The target is a DUF551 domain-containing protein from Acinetobacter.

Target sequence: MAEWISVKDELPNSDDPVLIKTSRNKIYSAYLDLEHVYEDDSVWKRTWLSNLNSAEIANYLDECEEIIQWSSMPK

Starting minibinder: SREELIRRTASRIAEIFREGLGLSDEEAERVRELAEESLEFMLGMMEGPPTDEEREIMRVVIYYYVGRMAPDEGEEEAMDEVLEELREELAQ

Predicted starting complex, target first:
């Protein structure tokens, strides 16, 4: 069903909904928000946001917990 | 039957959301329809009973499609129980 992609190997190239898995095996529905912080439209910051309320996924994680994998949303 | 099991599970999911959010009958029926549709397509992609990970994915995907922003702990526990019972029934 899910094919997990390591965030170290590849990140999503759009803000389409995905599943993410954390280092504690927690799964969330999220999207990767690409923020523009410079006039040349370069992306400086990438933030994982919850699909449910657009809150940062980091708000739900324990102190040492990291997002390690993602997968396409089942359709 | 599998179809009857899915319909029953969707109704139980809708009841969880109805109680947690105080939904109207119309809102609860929409939740039931979305849950049923989600269960049908996810189970259709599985070759056997859901694994532990697949059960977690089912819960997350149902919340995604229903649009529930912040389940409380009691709702999450009830949802986990309903999905585990579904898995057990499918394994028979």
């Amino acid at each position: 069903m899910a094919e997990w992609i390591s965030v170290k190997d590849e990140l999503p190239n759009s803000d389409d909904p995905v599943l993410i898995k954390t280092s504690r095996n927690k799964i969330y529905s999220a999207y990767l928000d690409l923020e523009h912080v410079y006039e040349d439209d370069s992306v400086w910051k990438r933030t994982w946001l919850s699909n449910l309320n657009s809150a940062e996924i980091a708000n739900y994680l324990d102190e040492c917990e990291e997002i390690i994998q993602w997968s396409s949303m089942p359709k | 039957s599998r179809e009857e099991l899915i319909r029953r599970t969707a109704s139980r999911i809708a009841e969880i959301f109805r109680e947690g959010l105080g939904l109207s009958d119309e809102e609860a029926e929409r939740v039931r329809e979305l849950a049923e549709e989600s269960l049908e397509f996810m189970l259709g992609m599985m070759e056997g009973p859901p694994t532990d990970e697949e059960r977690e994915i089912m819960r997350v995907v149902i919340y995604y499609y229903v649009g529930r922003m912040a389940p409380d702990e009691g709702e999450e526990e009830a949802m986990d129980e309903v999905l585990e019972e579904l898995r057990e029934e499918l394994a028979q």

All structures and binding changes here are computed from modelled interfaces, and none is measured.

Q: What does E53Q do in the binder's third helix?

A: It brings a large predicted loss, and the starting design remains the parent. The binder's Glu53 rests against target Trp4, hydrogen-bonds to it and forms a salt bridge with target Lys21. With glutamine, the complex cannot be modelled reliably. The two side chains are similar in size, so the missing negative charge is a likely cause.

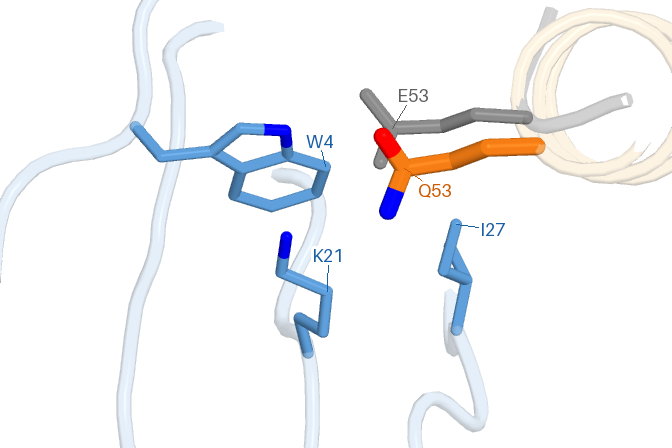
E53Q beside target Trp4, Lys21 and Ile27, with the old side chain gray, the new one orange and target residues blue. These views use one predicted model apiece and draw its polar contacts as dashes; the description keeps to bonds found in a majority of the models.

Q: How do M58L and E75I, in the third and fourth helices, fare together?

A: The pair gives a predicted gain and becomes the parent. Neither position holds a steady contact with the target, before or after. Elsewhere, binder Met42 now meets target Pro74, and binder Val60 meets target Leu19. The mutations may adjust how the helices sit, though their contributions cannot be separated.

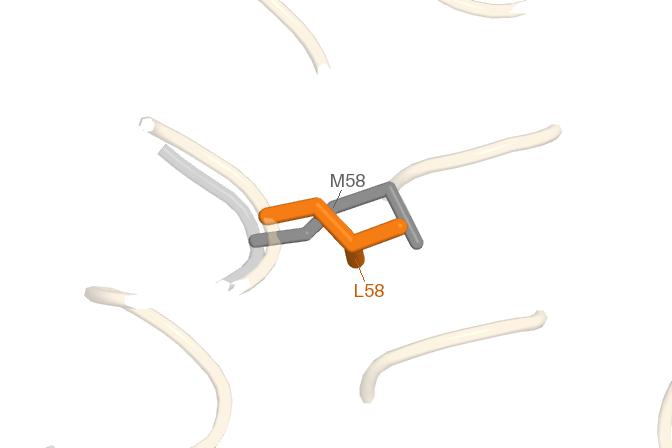
M58L, with no target residue near enough to draw.

Q: What about E53F with M69L?

A: Predicted binding falls sharply, and no trustworthy binding arrangement emerges. Phenylalanine can reproduce neither Glu53's hydrogen bond to target Trp4 nor its salt bridge to Lys21. The binder's loop residue Met69 only grazes target Leu52 in the parent, so E53F is the likelier cause.

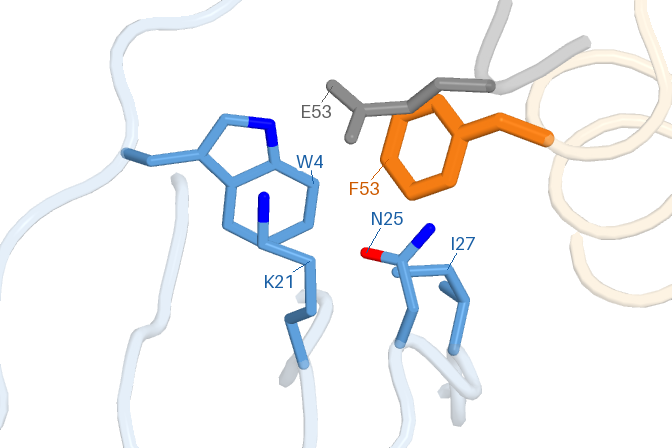
E53F near target Trp4, Lys21, Asn25 and Ile27.

Q: What happens when E53Y accompanies V60S?

A: The result is a large predicted loss, with the binder's placement uncertain. Tyrosine removes the charge that pairs with target Lys21. Serine puts a small polar group where Val60 lies against target Leu19, Ile27, Tyr28 and Ser29, a largely nonpolar strand surface. Either change could be responsible.

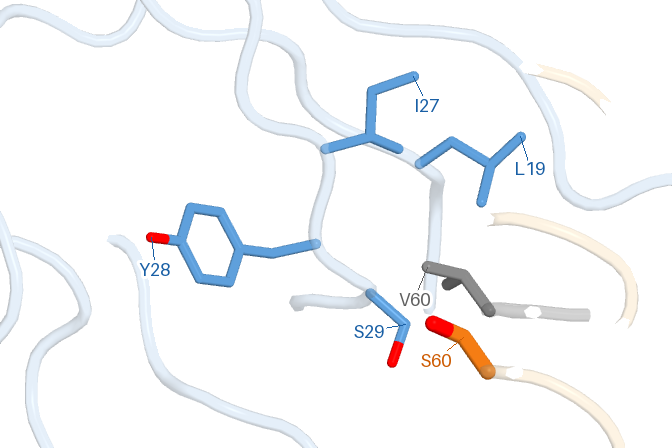
V60S overlaid on the parent's pose, with target Leu19, Ile27, Tyr28 and Ser29.

Q: How does a candidate carrying E56S and Y64W compare?

A: It suffers a heavy predicted loss and has no dependable modelled complex. In the parent's third helix, Glu56 just brushes target Ile27, while Tyr64 nestles against target Pro17 and Met73. Tryptophan's larger ring system may not fit there, although E56S could contribute.

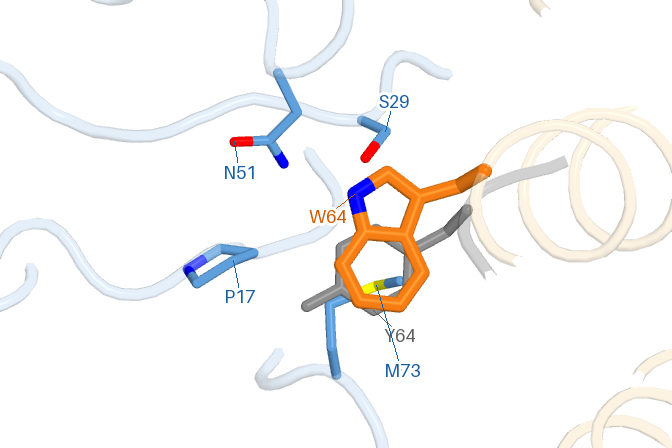
Y64W among target Pro17, Ser29, Asn51 and Met73.

Q: What follows from V60F plus A70I?

A: A large loss is predicted, and the binder finds no convincing position. Its Ala70, in a loop, has no lasting target contact to lose. Val60 already fits against target Leu19 and Ile27 through Ser29, so phenylalanine may crowd that surface, but the pairing leaves this unproven.

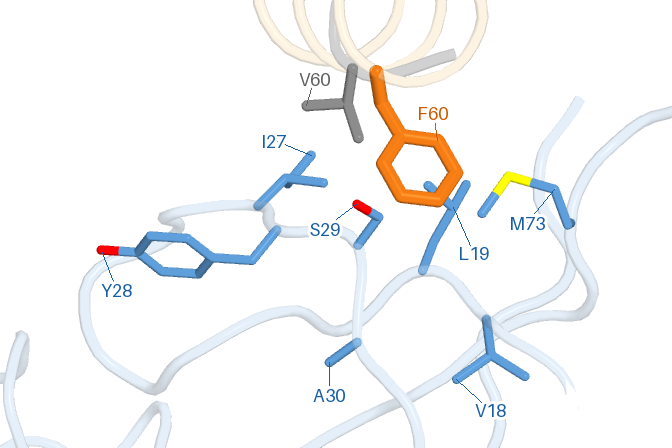
V60F overlaid on the parent's pose, with target residues including Leu19, Ile27, Ser29 and Met73.

Q: What do R30V and E33Q do in the second helix?

A: Together they yield a predicted gain, and both are carried forward. Two charged binder side chains become neutral, but neither the old nor the new residues engage the target consistently. The contacts do not explain the improvement.

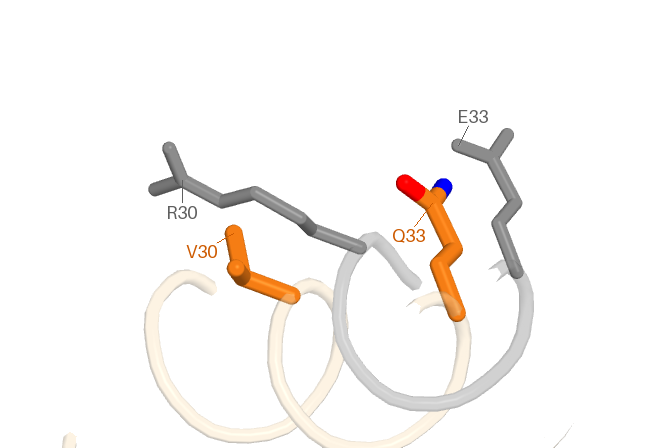
R30V and E33Q, with no target residue close enough to show.

Q: Further along that helix, what is the effect of F41R?

A: The predicted loss is large. The binder's Phe41 lies against target Pro74 and Lys75, whereas arginine keeps only Lys75. Aromatic rings stack well on proline, so losing that contact probably matters, and a positive charge beside lysine may add to the cost.

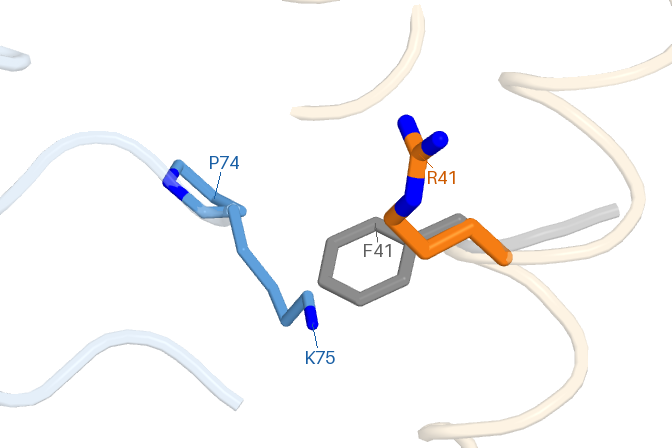
F41R next to target Pro74 and Lys75.

Q: How does Y64I fare?

A: Modelled binding takes a steep loss. The binder's Tyr64 spans target Pro17, Asn51 and Met73 in this parent, and with isoleucine no reliable complex is found. A shorter, branched side chain probably cannot cover the same surface, so being hydrophobic appears insufficient here.

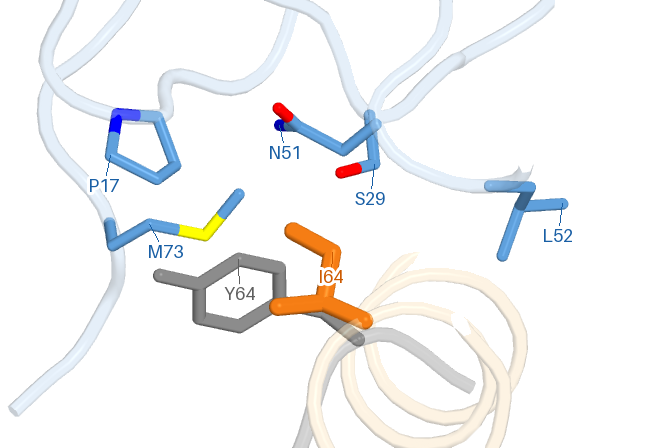
Y64I with target Pro17, Ser29, Asn51, Leu52 and Met73.

Q: What comes of pairing Y65W with R68K?

A: This candidate shows a large predicted loss. Tyr65, in the binder's third helix, hydrogen-bonds to the backbone of target Pro74, while tryptophan only skims that residue. In the following loop, lysine loses Arg68's faint contact with target Leu52. Binder Ile57 gains a contact with target Leu19, but the missing hydrogen bond may outweigh it.

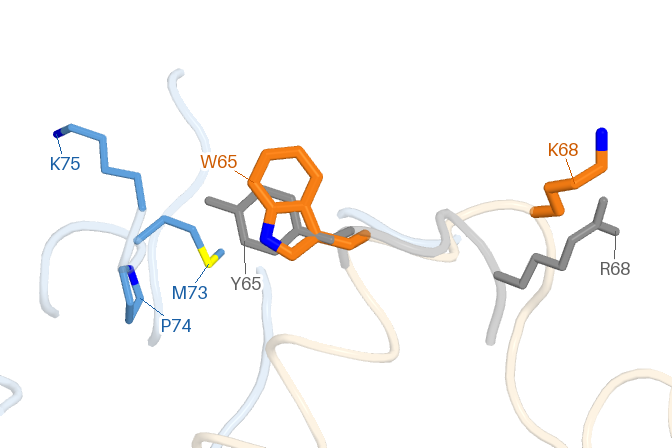
Y65W and R68K, with target Met73, Pro74 and Lys75.

Q: What does E54D do in the third helix?

A: It causes a large predicted loss. Glutamate and aspartate both touch target Met1 only lightly, and the contact changes lie elsewhere. Binder Phe41 leaves target Pro74 and Lys75 for Met1, and binder Met42 also loses Pro74. Aspartate is shorter and less suited to helices, so it may shift the binder's packing despite keeping the charge.

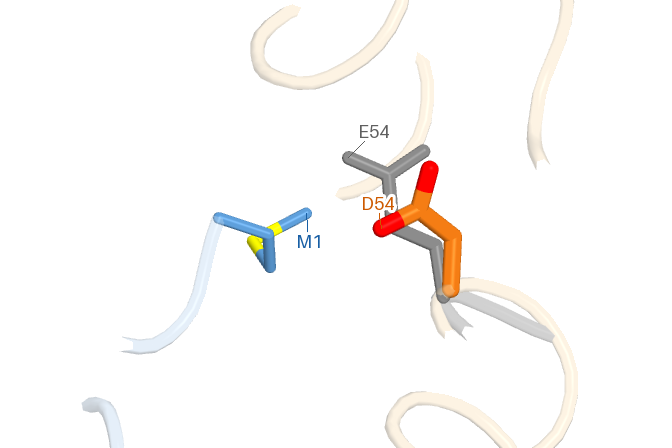
E54D beside target Met1.

Q: How about F41L with V61A?

A: The two bring a major predicted loss. Leucine keeps Phe41's contact with target Lys75 but misses Pro74, and alanine gives up Val61's contact with the same proline. Binder Ile57 picks up target Met1 and Leu19, yet this apparently cannot make up for uncovering Pro74.

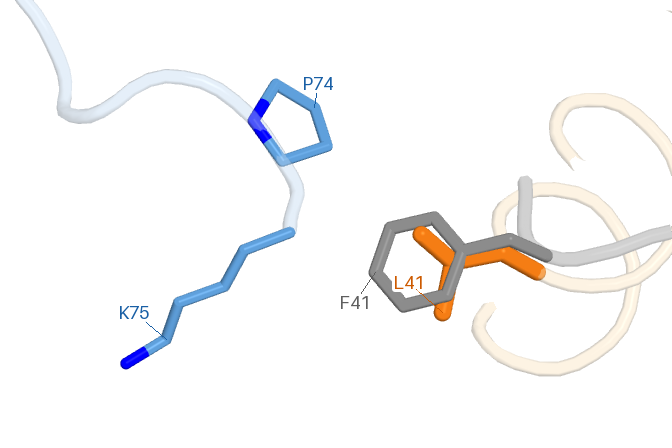
F41L near target Pro74 and Lys75.

Q: What does S38T change in the second helix?

A: It produces a predicted gain and joins the parent. Neither serine nor threonine has a persistent target contact, but binder Val61 now reaches target Leu19. The added methyl group may subtly reposition the helices.

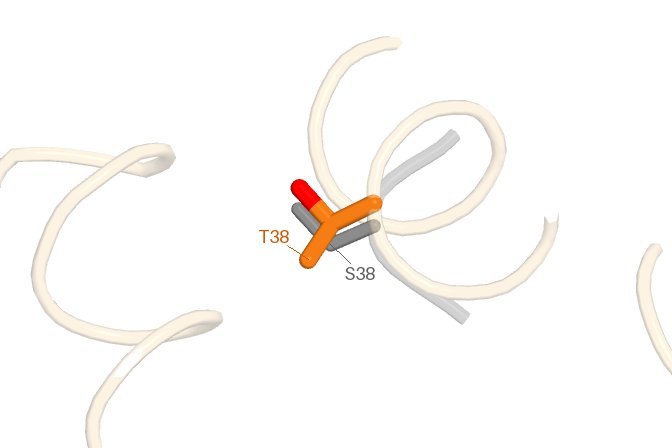
S38T, with no target residue within drawing range.

Q: What happens with E53Y and Y64P?

A: Predicted binding drops a long way, leaving no credible arrangement. The candidate replaces both Glu53, the partner of target Trp4 and Lys21, and the Tyr64 ring that covers target Pro17, Asn51 and Met73. Proline also lacks a backbone amide hydrogen and may distort the binder's helix.

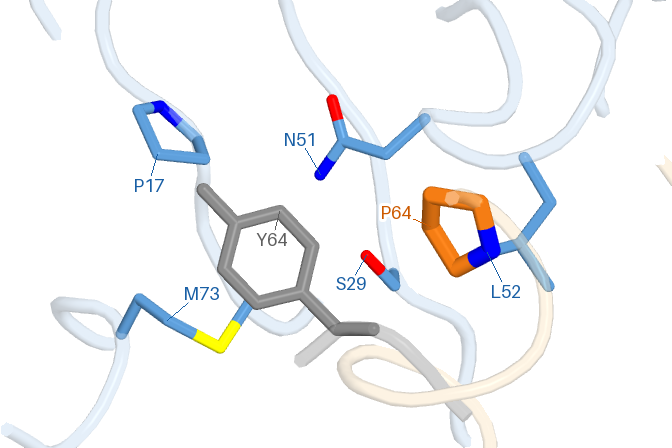
Y64P overlaid on the parent's pose, with target Pro17, Ser29, Asn51, Leu52 and Met73.

Q: How do F41Y and V61W fare together?

A: They lead to a large predicted loss, and the complex is unresolved. In the parent, Phe41 meets target Pro74 and Lys75, and Val61 sits against target Leu19 and Pro74. Tryptophan may overfill the valine's space, though the new hydroxyl at position 41 could also interfere.

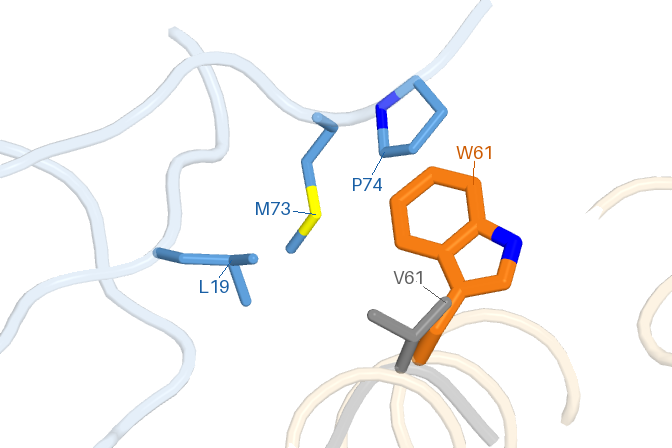
V61W with target Leu19, Met73 and Pro74.

Q: What is the effect of M79F in the fourth helix?

A: Predicted binding is essentially unchanged, and the parent stays. Neither side chain makes regular contact with the target, which fits a neutral exchange of hydrophobic residues away from the interface.

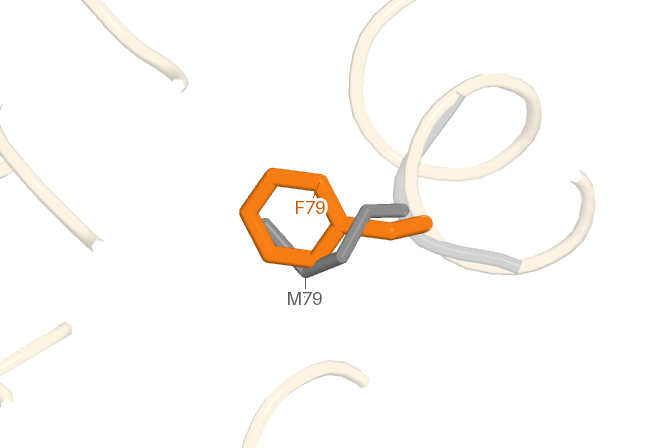
M79F, with no target residue close enough to appear.

Q: What does E53Y do alone?

A: A large predicted loss follows. Glu53's links to target Trp4 and Lys21 give way to an uncertain complex, so this mutation needs no partner to do harm. Glutamine gives the same result, which suggests that the carboxylate matters more than size or hydrogen-bonding ability.

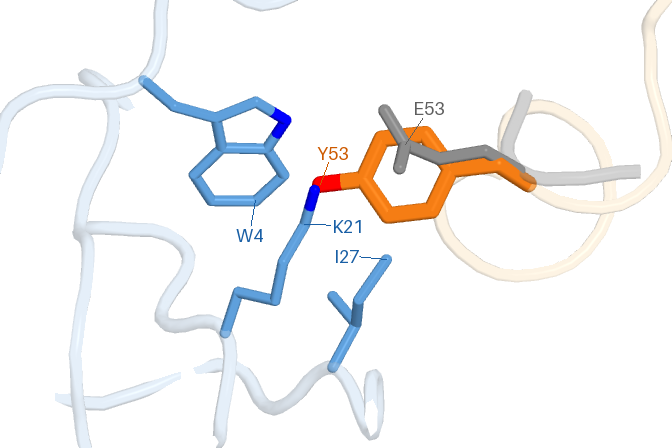
E53Y overlaid on the parent's pose, with target Trp4, Lys21 and Ile27.

Q: And Y64I combined with Y65T?

A: The predicted loss is severe, with no well-defined placement. The binder gives up the ring against target Pro17, Asn51 and Met73, along with the tyrosine that hydrogen-bonds to the target's Pro74 backbone. Y64I alone already causes a large predicted loss, so the effect of Y65T is unknown.

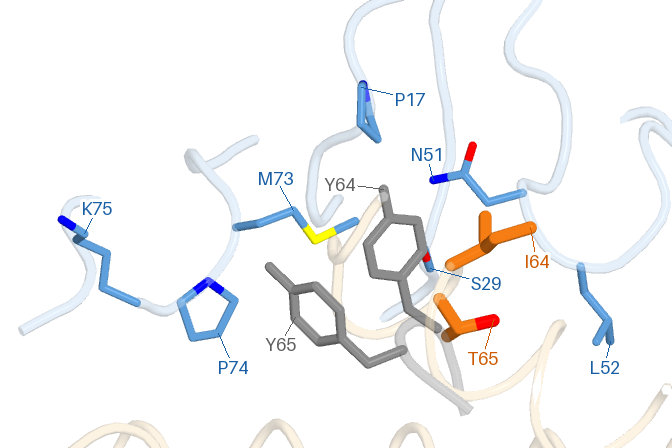
Y64I and Y65T, with target residues including Pro17, Asn51, Met73 and Pro74.

Q: Which design is best overall?

A: The parent carrying R30V, E33Q, S38T, M58L and E75I shows a large predicted gain over the start and has a confidently modelled interface. None of these mutations contacts the target steadily, so their benefit is presumably indirect.

Final sequence: SREELIRRTASRIAEIFREGLGLSDEEAEVVRQLAEETLEFMLGMMEGPPTDEEREILRVVIYYYVGRMAPDEGIEEAMDEVLEELREELAQ

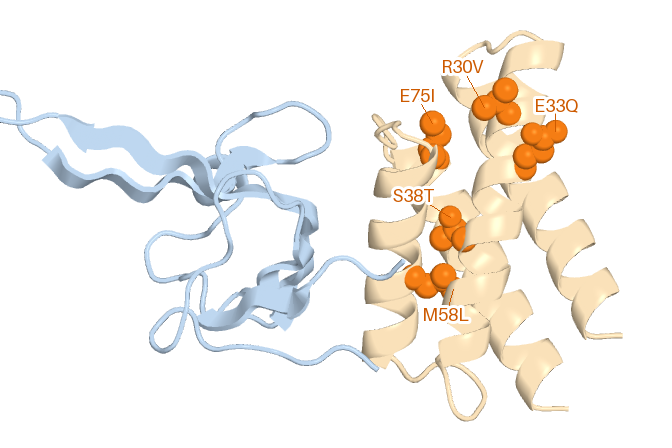
The final complex, with the target pale blue, the binder pale orange and side chains that differ from the start as orange spheres.

Q: What does this target want from a binder?

A: Single mutations give the clearest evidence. The predictions favor Glu53 facing target Trp4 and Lys21, Phe41 against target Pro74 and Lys75, and Tyr64 across target Pro17, Asn51 and Met73. They also prefer glutamate to aspartate at binder position 54.

Paired mutations suggest, less firmly, keeping compact hydrophobic Val60 on the target's Ile27 to Ser29 strand, Val61 against target Leu19 and Pro74, and Tyr65 for its backbone hydrogen bond. Binder Met42, Met45, Glu56, Ile57, Tyr63 and Met69 complete the modelled interface, but none is tested alone.

The predictions disfavor neutralizing position 53, replacing the rings at 41 and 64, and probably resizing the valines. They favor preserving this contact face and making changes outside it.